Biochemist: The target is a tautomerase family protein from Bacillaceae.

Target sequence: MPYVSLALKAQHNGLSVNKKNQLIRRFTEVLKDTLGKNPATTLVVIHEDDEESANRDNTSLLYQVTSEKGRPTEDEKDTLREEGIRILKEILEHGDDPVDIQIKEISTDNWGLGGESITEKRKKE

Starting minibinder sequence: QLQHYKVKDFPKELLKLIQKKLIDNGIYIDFENIVKLLVYFMFDKGLTLKQVKKMSSKTVTKMLHDFHKDFEKNN

A model of the two together, with the target as the first chain:
């Protein structure tokens, strides 16, 4: 399941429900248009009005994607970052503020490498 | 295999309960995404729709706590 997590700074407390729903829609569309992810299985959540929002230096955006059909290319990752910044700039009142962006890949190959043979890791020593 | 459920397939009171618990913990999510959480939980735990409709507030809280912990890694 592709997963988008947006953690807002406290200055964005009181963002309207309509704008929050726009953020959810826009990030769902970004994953569909950039990576071909199915909108019906893409999860988007917004963290706001919590204790951590007061302590954040920057708004934080996480794209967590499965790579079973191939890893995102560097161009696709650039598009995710550029579209993320553009969406936040358009919808948030202080959208020019810095945004921390992270892209995490979850793969069955990486899980296999989590249980990767000790022999292969030892060969690099 | 994932089945595609819609908002109308779930009791509104369950969706409102889940949304309220998430909002009380600083997480905004719409009903469509709550359905996605529920579908994921059903397949992860092997639950039927009937069983999900009967979940206690405590079970809902535990389910949501697991999702909230996954997001904390983003901060």
């Amino acid at each position: 399941m592709p997963y988008v997590s947006l953690a807002l700074k406290a200055q964005h407390n009181g963002l309207s429900v309509n704008k929050k729903n726009q953020l959810i829609r826009r990030f769902t569309e970004v994953l569909k248009d950039t990576l071909g992810k199915n909108p019906a299985t893409t999860l988007v959540v917004i963290h706001e009005d919590d204790e951590e929002s007061a302590n954040r230096d920057n708004t934080s955006l996480l794209y967590q994607v499965t790579s079973e059909k191939g890893r995102p290319t560097e161009d696709e990752k650039d598009t995710l970052r550029e579209e993320g910044i553009r969406i936040l700039k358009e919808i948030l009142e202080h959208g020019d503020d810095p945004v921390d962006i992270q892209i995490k890949e979850i793969s069955t190959d990486n899980w296999g490498l989590g249980g990767e043979s000790i022999t292969e890791k030892r060969k690099k020593e | 295999q994932l089945q595609h459920y819609k908002v109308k397939d779930f009791p509104k009171e369950l969706l409102k309960l889940i949304q309220k618990k998430l909002i009380d913990n600083g997480i905004y999510i719409d009903f469509e995404n709550i359905v996605k959480l529920l579908v994921y939980f059903m397949f992860d735990k092997g639950l039927t729709l009937k069983q999900v409709k009967k979940m206690s507030s405590k079970t809902v809280t535990k389910m949501l706590h697991d999702f909230h912990k996954d997001f904390e890694k983003n901060n």

Structural biologist: All the structures and binding effects we discuss are computed predictions, not measurements.

Biochemist: What is your verdict on the first round, Y28→K with N75→D in the binder?

Structural biologist: Unfavourable; predicted binding drops sharply. Y28, in a binder loop, rests against target K20, N21, I24 and I46, hydrogen-bonds to N21 and pairs its backbone with that of I46. Binder N75 has no stable contact. The variant cannot be docked reliably. Losing the ring is the likelier cause, though the two mutations are not separated.

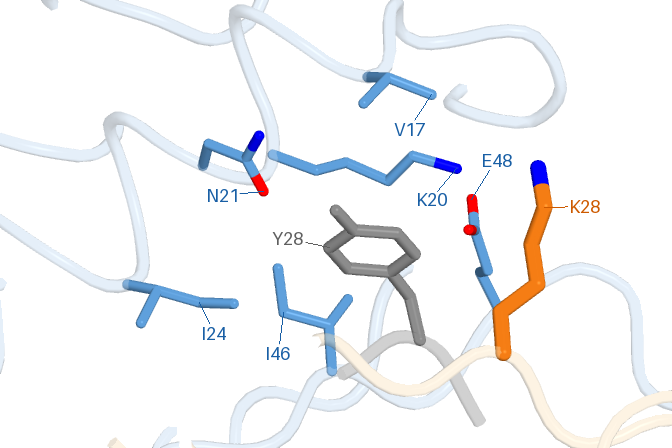
Y28→K overlaid on the earlier pose, with the old side chain gray, the new one orange, and target residues including K20, N21 and I24 blue. Here and below, any dashes link polar atoms that lie close in one sampled model; the discussion ignores those that don't recur across predictions.

Biochemist: How would you describe the impact of D30→Y with F71→R?

Structural biologist: Strongly negative, the prediction suggests. Binder loop residue D30 touches target I24, while F71, in the binder's fourth helix, lies against target Y3. No convincing complex emerges afterwards. Crowding at 30 or a charge replacing the ring at 71 could be responsible.

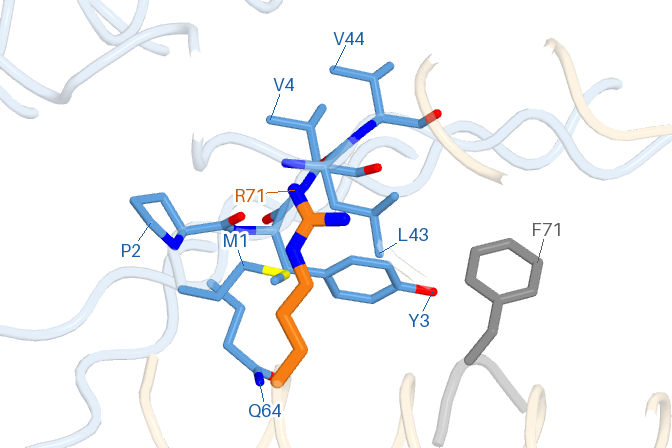
F71→R overlaid on the earlier pose, near target M1, Y3 and L43.

Biochemist: Does Y28→L alone reduce affinity?

Structural biologist: Yes, predicted affinity falls steeply, and the binder's placement becomes uncertain. Leucine is hydrophobic, but apparently that is not enough. It lacks both tyrosine's broad ring for covering target I24 and I46 and a hydroxyl to offer N21.

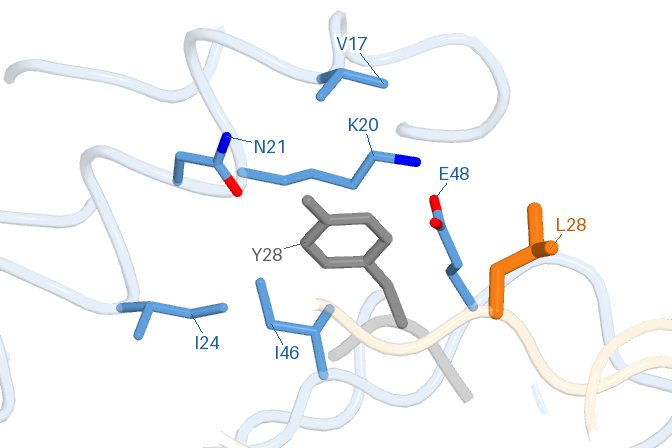
Y28→L overlaid on the earlier pose, near target N21, I24 and I46.

Biochemist: Is the variant with Y28→E and L37→I worse at binding than the baseline?

Structural biologist: Yes, it is predicted to be far worse, with no dependable pose. Glutamate removes the same ring, while isoleucine reshapes a side chain in the binder's second helix that meets target L43. Given the leucine result, losing tyrosine could suffice, so isoleucine's effect stays unknown.

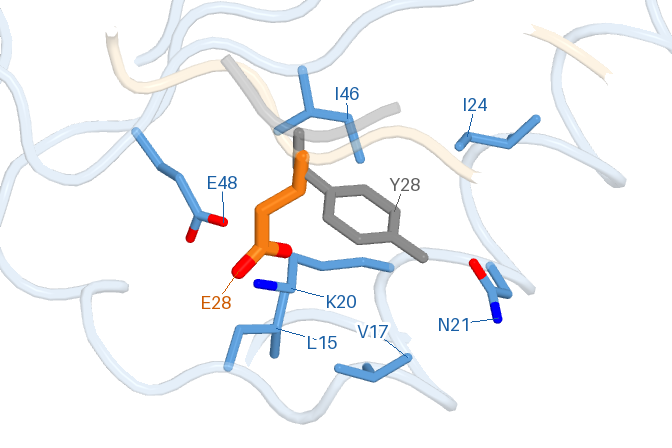
Y28→E overlaid on the earlier pose, near target K20, N21 and I24.

Biochemist: After L37→R, does the binder attach better?

Structural biologist: No, it is expected to attach much less well. Leucine makes a nonpolar contact with L43 on a target strand, and with arginine no clear binding arrangement remains. A long, charged side chain is probably hard to accommodate there.

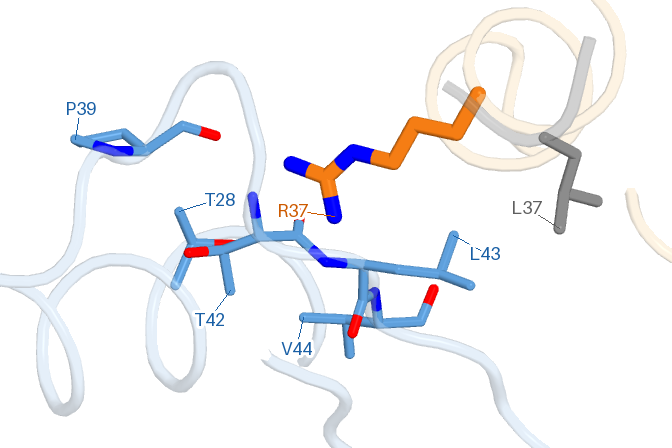
L37→R overlaid on the earlier pose, near target T42, L43 and V44.

Biochemist: Does binding survive L2→F with N33→Y intact?

Structural biologist: No, modelled binding weakens greatly, leaving no trustworthy contacts to inspect. In the baseline, binder L2 touches target T41. N33, in the second helix, sits against target L43 and hydrogen-bonds to the backbone of V44. Tyrosine may be too bulky to keep that bond, but either mutation could contribute.

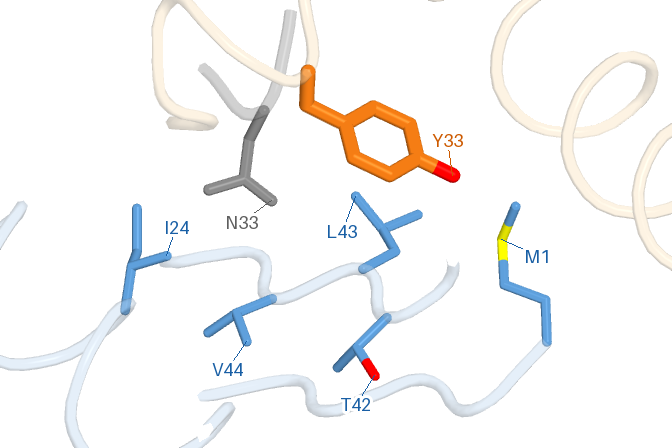
N33→Y with target T42, L43 and V44.

Biochemist: What verdict would you give N33→K by itself?

Structural biologist: Unfavourable; computed binding goes far down, and the pose is unresolved. Asparagine's short amide can both donate and accept hydrogen bonds, which suits the strand backbone at target V44. Presumably neither lysine nor tyrosine reproduces that geometry.

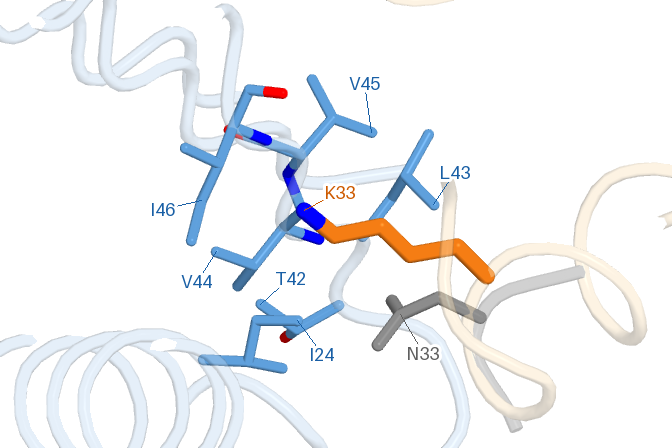
N33→K overlaid on the earlier pose, near target L43, V44 and V45.

Biochemist: What impact do K36→G and F71→Y have together?

Structural biologist: A very negative one, by prediction. Binder K36 hydrogen-bonds to the backbone of target P39 and T42 and leans on A40, T42 and L43. Glycine removes that side chain and may loosen the second helix, while tyrosine adds a hydroxyl to the ring beside target Y3. The variant has no reliable placement, and I cannot divide the blame.

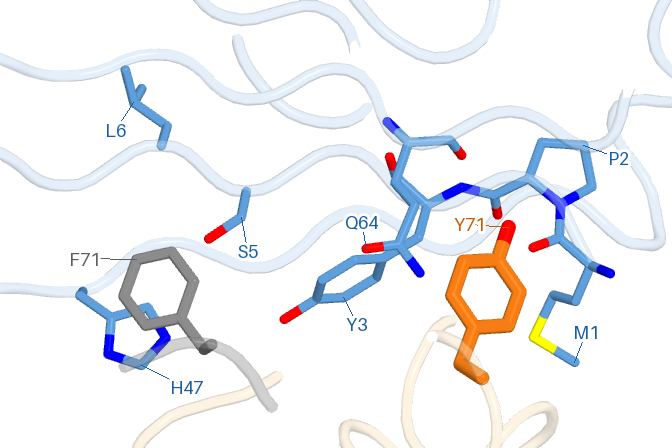
F71→Y overlaid on the earlier pose, near target M1, Y3 and Q64.

Biochemist: Does G26→S with Y28→A lower affinity?

Structural biologist: Yes, predicted affinity decreases greatly, with no credible complex. Binder G26 and Y28 make backbone hydrogen bonds to target E48 and I46, respectively. Both replacements could keep those bonds in principle, but alanine gives up the ring's packing, and serine may restrict the loop's shape.

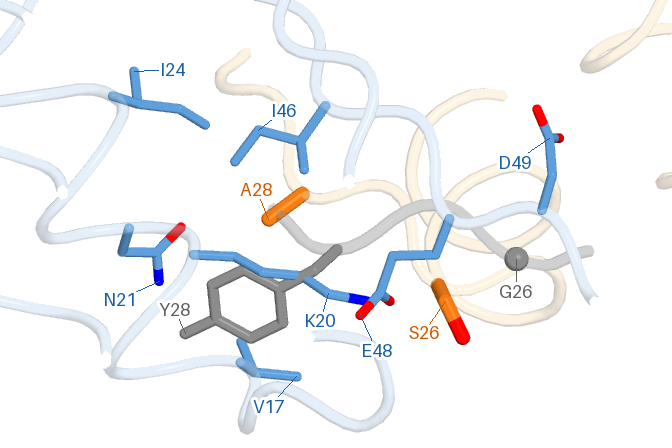
Y28→A and G26→S with target N21, I24, I46 and E48.

Biochemist: Is the variant with F43→S and E72→Y worse than the baseline?

Structural biologist: No, it is predicted to bind better, and it replaces the starting design as the baseline. E72, in the binder's fourth helix, sits near the similarly negative target E52, whereas tyrosine lies against target H47. Binder position 43 has no lasting contact either way. Relief of charge repulsion is plausible, but the mutations come together, and the binder also shifts, losing its L37 contact with target L43.

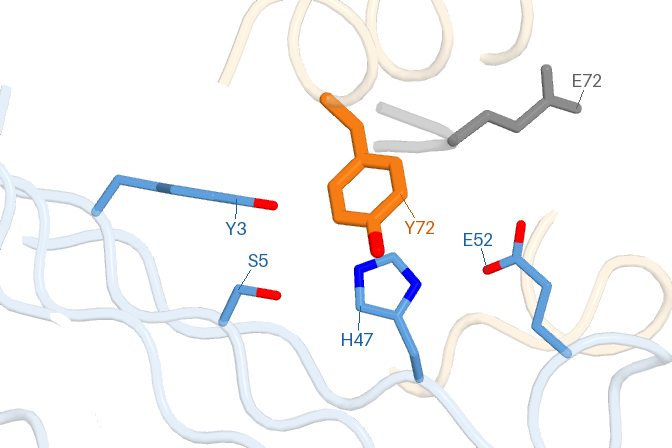
E72→Y near target H47 and E52, with the old binder overlaid on the new pose.

Biochemist: With K36→E and Y40→N added, does the binder attach better?

Structural biologist: No, far less well in the prediction, which gives no settled pose. Glutamate cannot donate lysine's hydrogen bonds to the backbone of target P39 and T42, and asparagine removes the ring that covers target M1. Either loss from the second helix could matter.

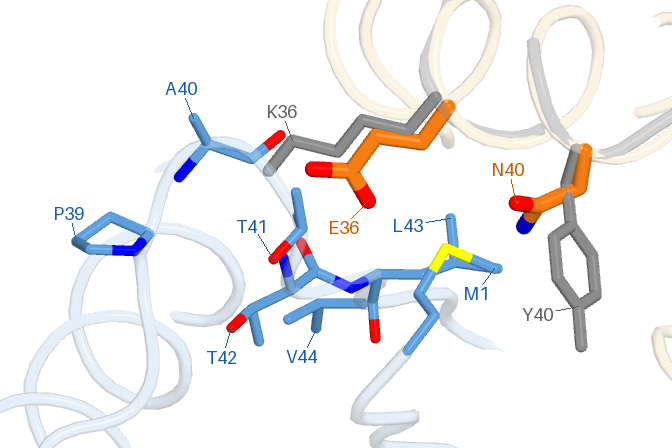
K36→E and Y40→N overlaid on the earlier pose, near target M1, P39 and T42.

Biochemist: Does binding hold up under D44→F with Y72→E?

Structural biologist: Yes, and it is predicted to improve, so both carry forward. The restored glutamate trades tyrosine's packing on target H47 for hydrogen bonds to Y3 and H47. Binder position 44, in the second helix, has no consistent contact before or after. Elsewhere, binder N33 gains packing against target V44, and binder H68 gains a hydrogen bond to target Y3. Glutamate's value at 72 seems to depend on its surroundings, but the contacts do not explain what F44 contributes.

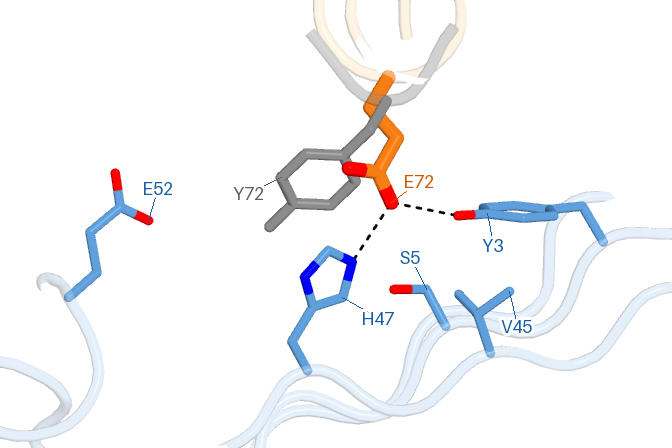
Y72→E with target Y3, H47 and E52.

Biochemist: What is the verdict on G26→D with K36→S?

Structural biologist: Unfavourable; expected binding falls a long way, and the docking is uncertain. Aspartate puts a negative charge where the binder loop pairs with target E48, and serine is probably too short to reach the backbone of target P39 and T42. This round cannot distinguish those explanations.

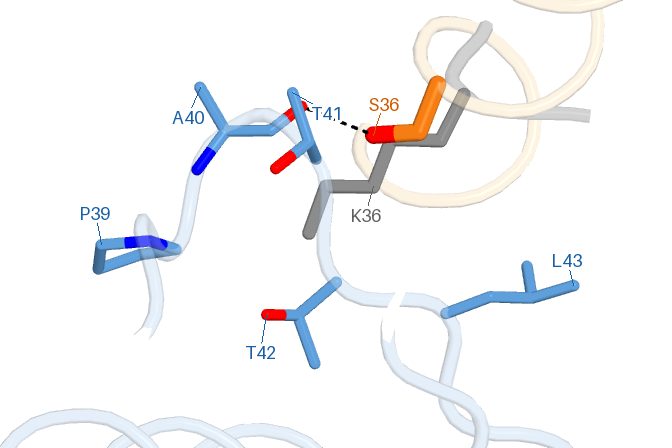
K36→S with target P39, A40 and T42.

Biochemist: How would you describe the effect of H68→F?

Structural biologist: Positive, according to the prediction, and it joins the baseline. Histidine, in the binder's fourth helix, hydrogen-bonds to target Y3. Phenylalanine instead nestles against both Y3 and V45, and binder L37 regains its contact with target L43. As a lone mutation it earns the credit, probably because a nonpolar ring suits this hydrophobic face of the target's strands.

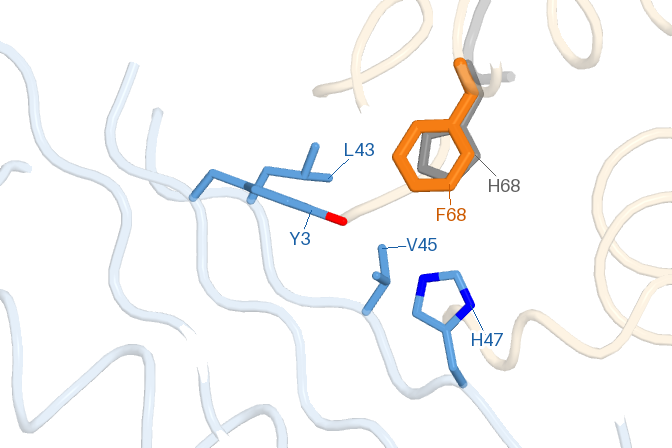
H68→F with target Y3, L43, V45 and H47.

Biochemist: Does F68→L reduce affinity?

Structural biologist: Yes, computed affinity decreases, so F68 stays. Leucine only grazes target Y3 and no longer meets V45. With histidine and leucine both behind phenylalanine, the site seems to reward reach and a flat, nonpolar surface together.

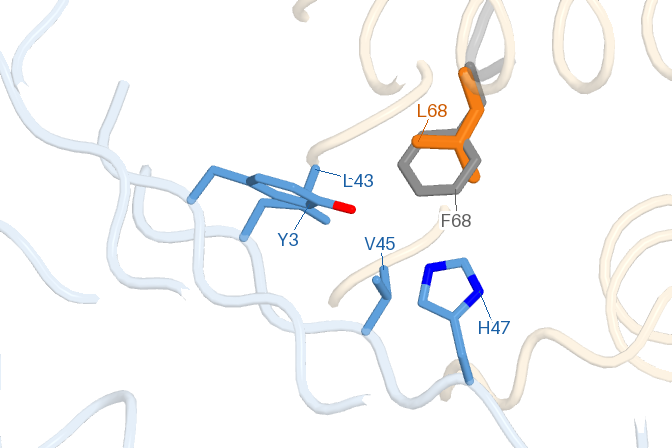
F68→L with target Y3, L43, V45 and H47.

Biochemist: Is the F71→W variant worse at binding than the baseline?

Structural biologist: No, it is predicted to be about equivalent, and the baseline keeps F71. Phenylalanine contacts target Y3 and W111, whereas tryptophan contacts M1, Y3 and L43. Binder L37 also loses touch with target L43, so the gains and losses may cancel.

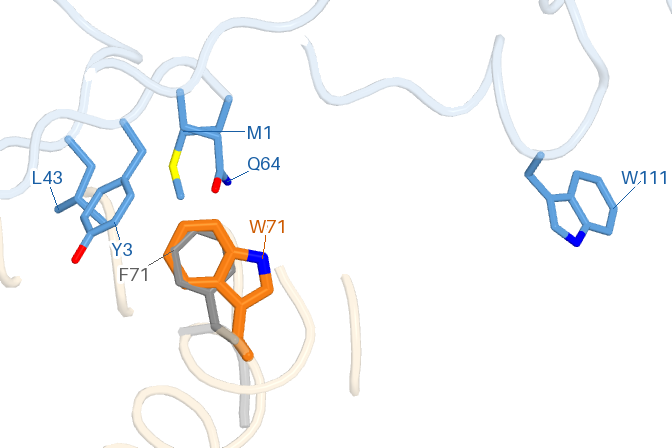
F71→W with target M1, Y3, L43 and W111.

Biochemist: Which design is best overall?

Structural biologist: The one carrying F43→S, D44→F and H68→F, with position 72 back at glutamate. It is predicted to bind far better than the start, with a confidently modelled interface.

Final sequence: QLQHYKVKDFPKELLKLIQKKLIDNGIYIDFENIVKLLVYFMSFKGLTLKQVKKMSSKTVTKMLHDFFKDFEKNN

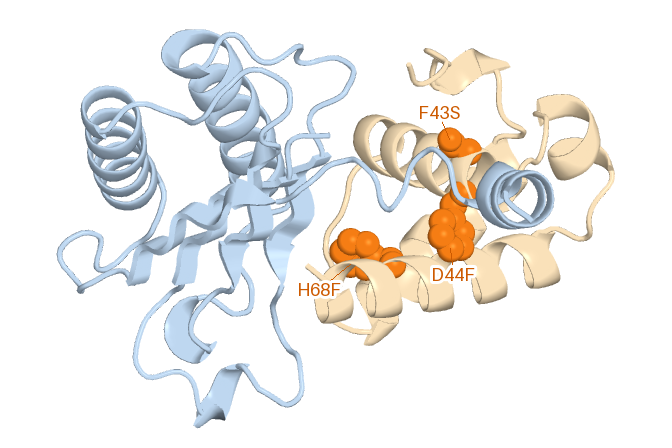
The whole final complex, with the target pale blue, the binder pale orange and the side chains that differ from the start as orange spheres.

Biochemist: What does this target want from a binder?

Structural biologist: The predictions favour a loop whose G26 and Y28 pair with the target backbone at E48 and I46, with the tyrosine also engaging target K20, N21 and I24. In the second helix, they favour a short amide at 33 for the backbone of target V44, and leucine at 37 against L43. Binder K36 bonds to the target loop at P39 and T42, and Y40 covers target M1, though these two, like G26, are only ever changed in paired mutations.

In the fourth helix, they favour phenylalanine at 68 over target Y3 and V45, and accept phenylalanine or tryptophan at 71. In the final complex, binder E72 hydrogen-bonds to target Y3 and H47, while F44, F67 and F71 gather around target W111.

They argue against replacing binder Y28, putting lysine at 33 or arginine at 37, shrinking F68 to leucine and, less certainly, giving up K36. Overall, they favour keeping the hydrogen bonds to the target's backbone while covering its nonpolar patches with aromatic rings.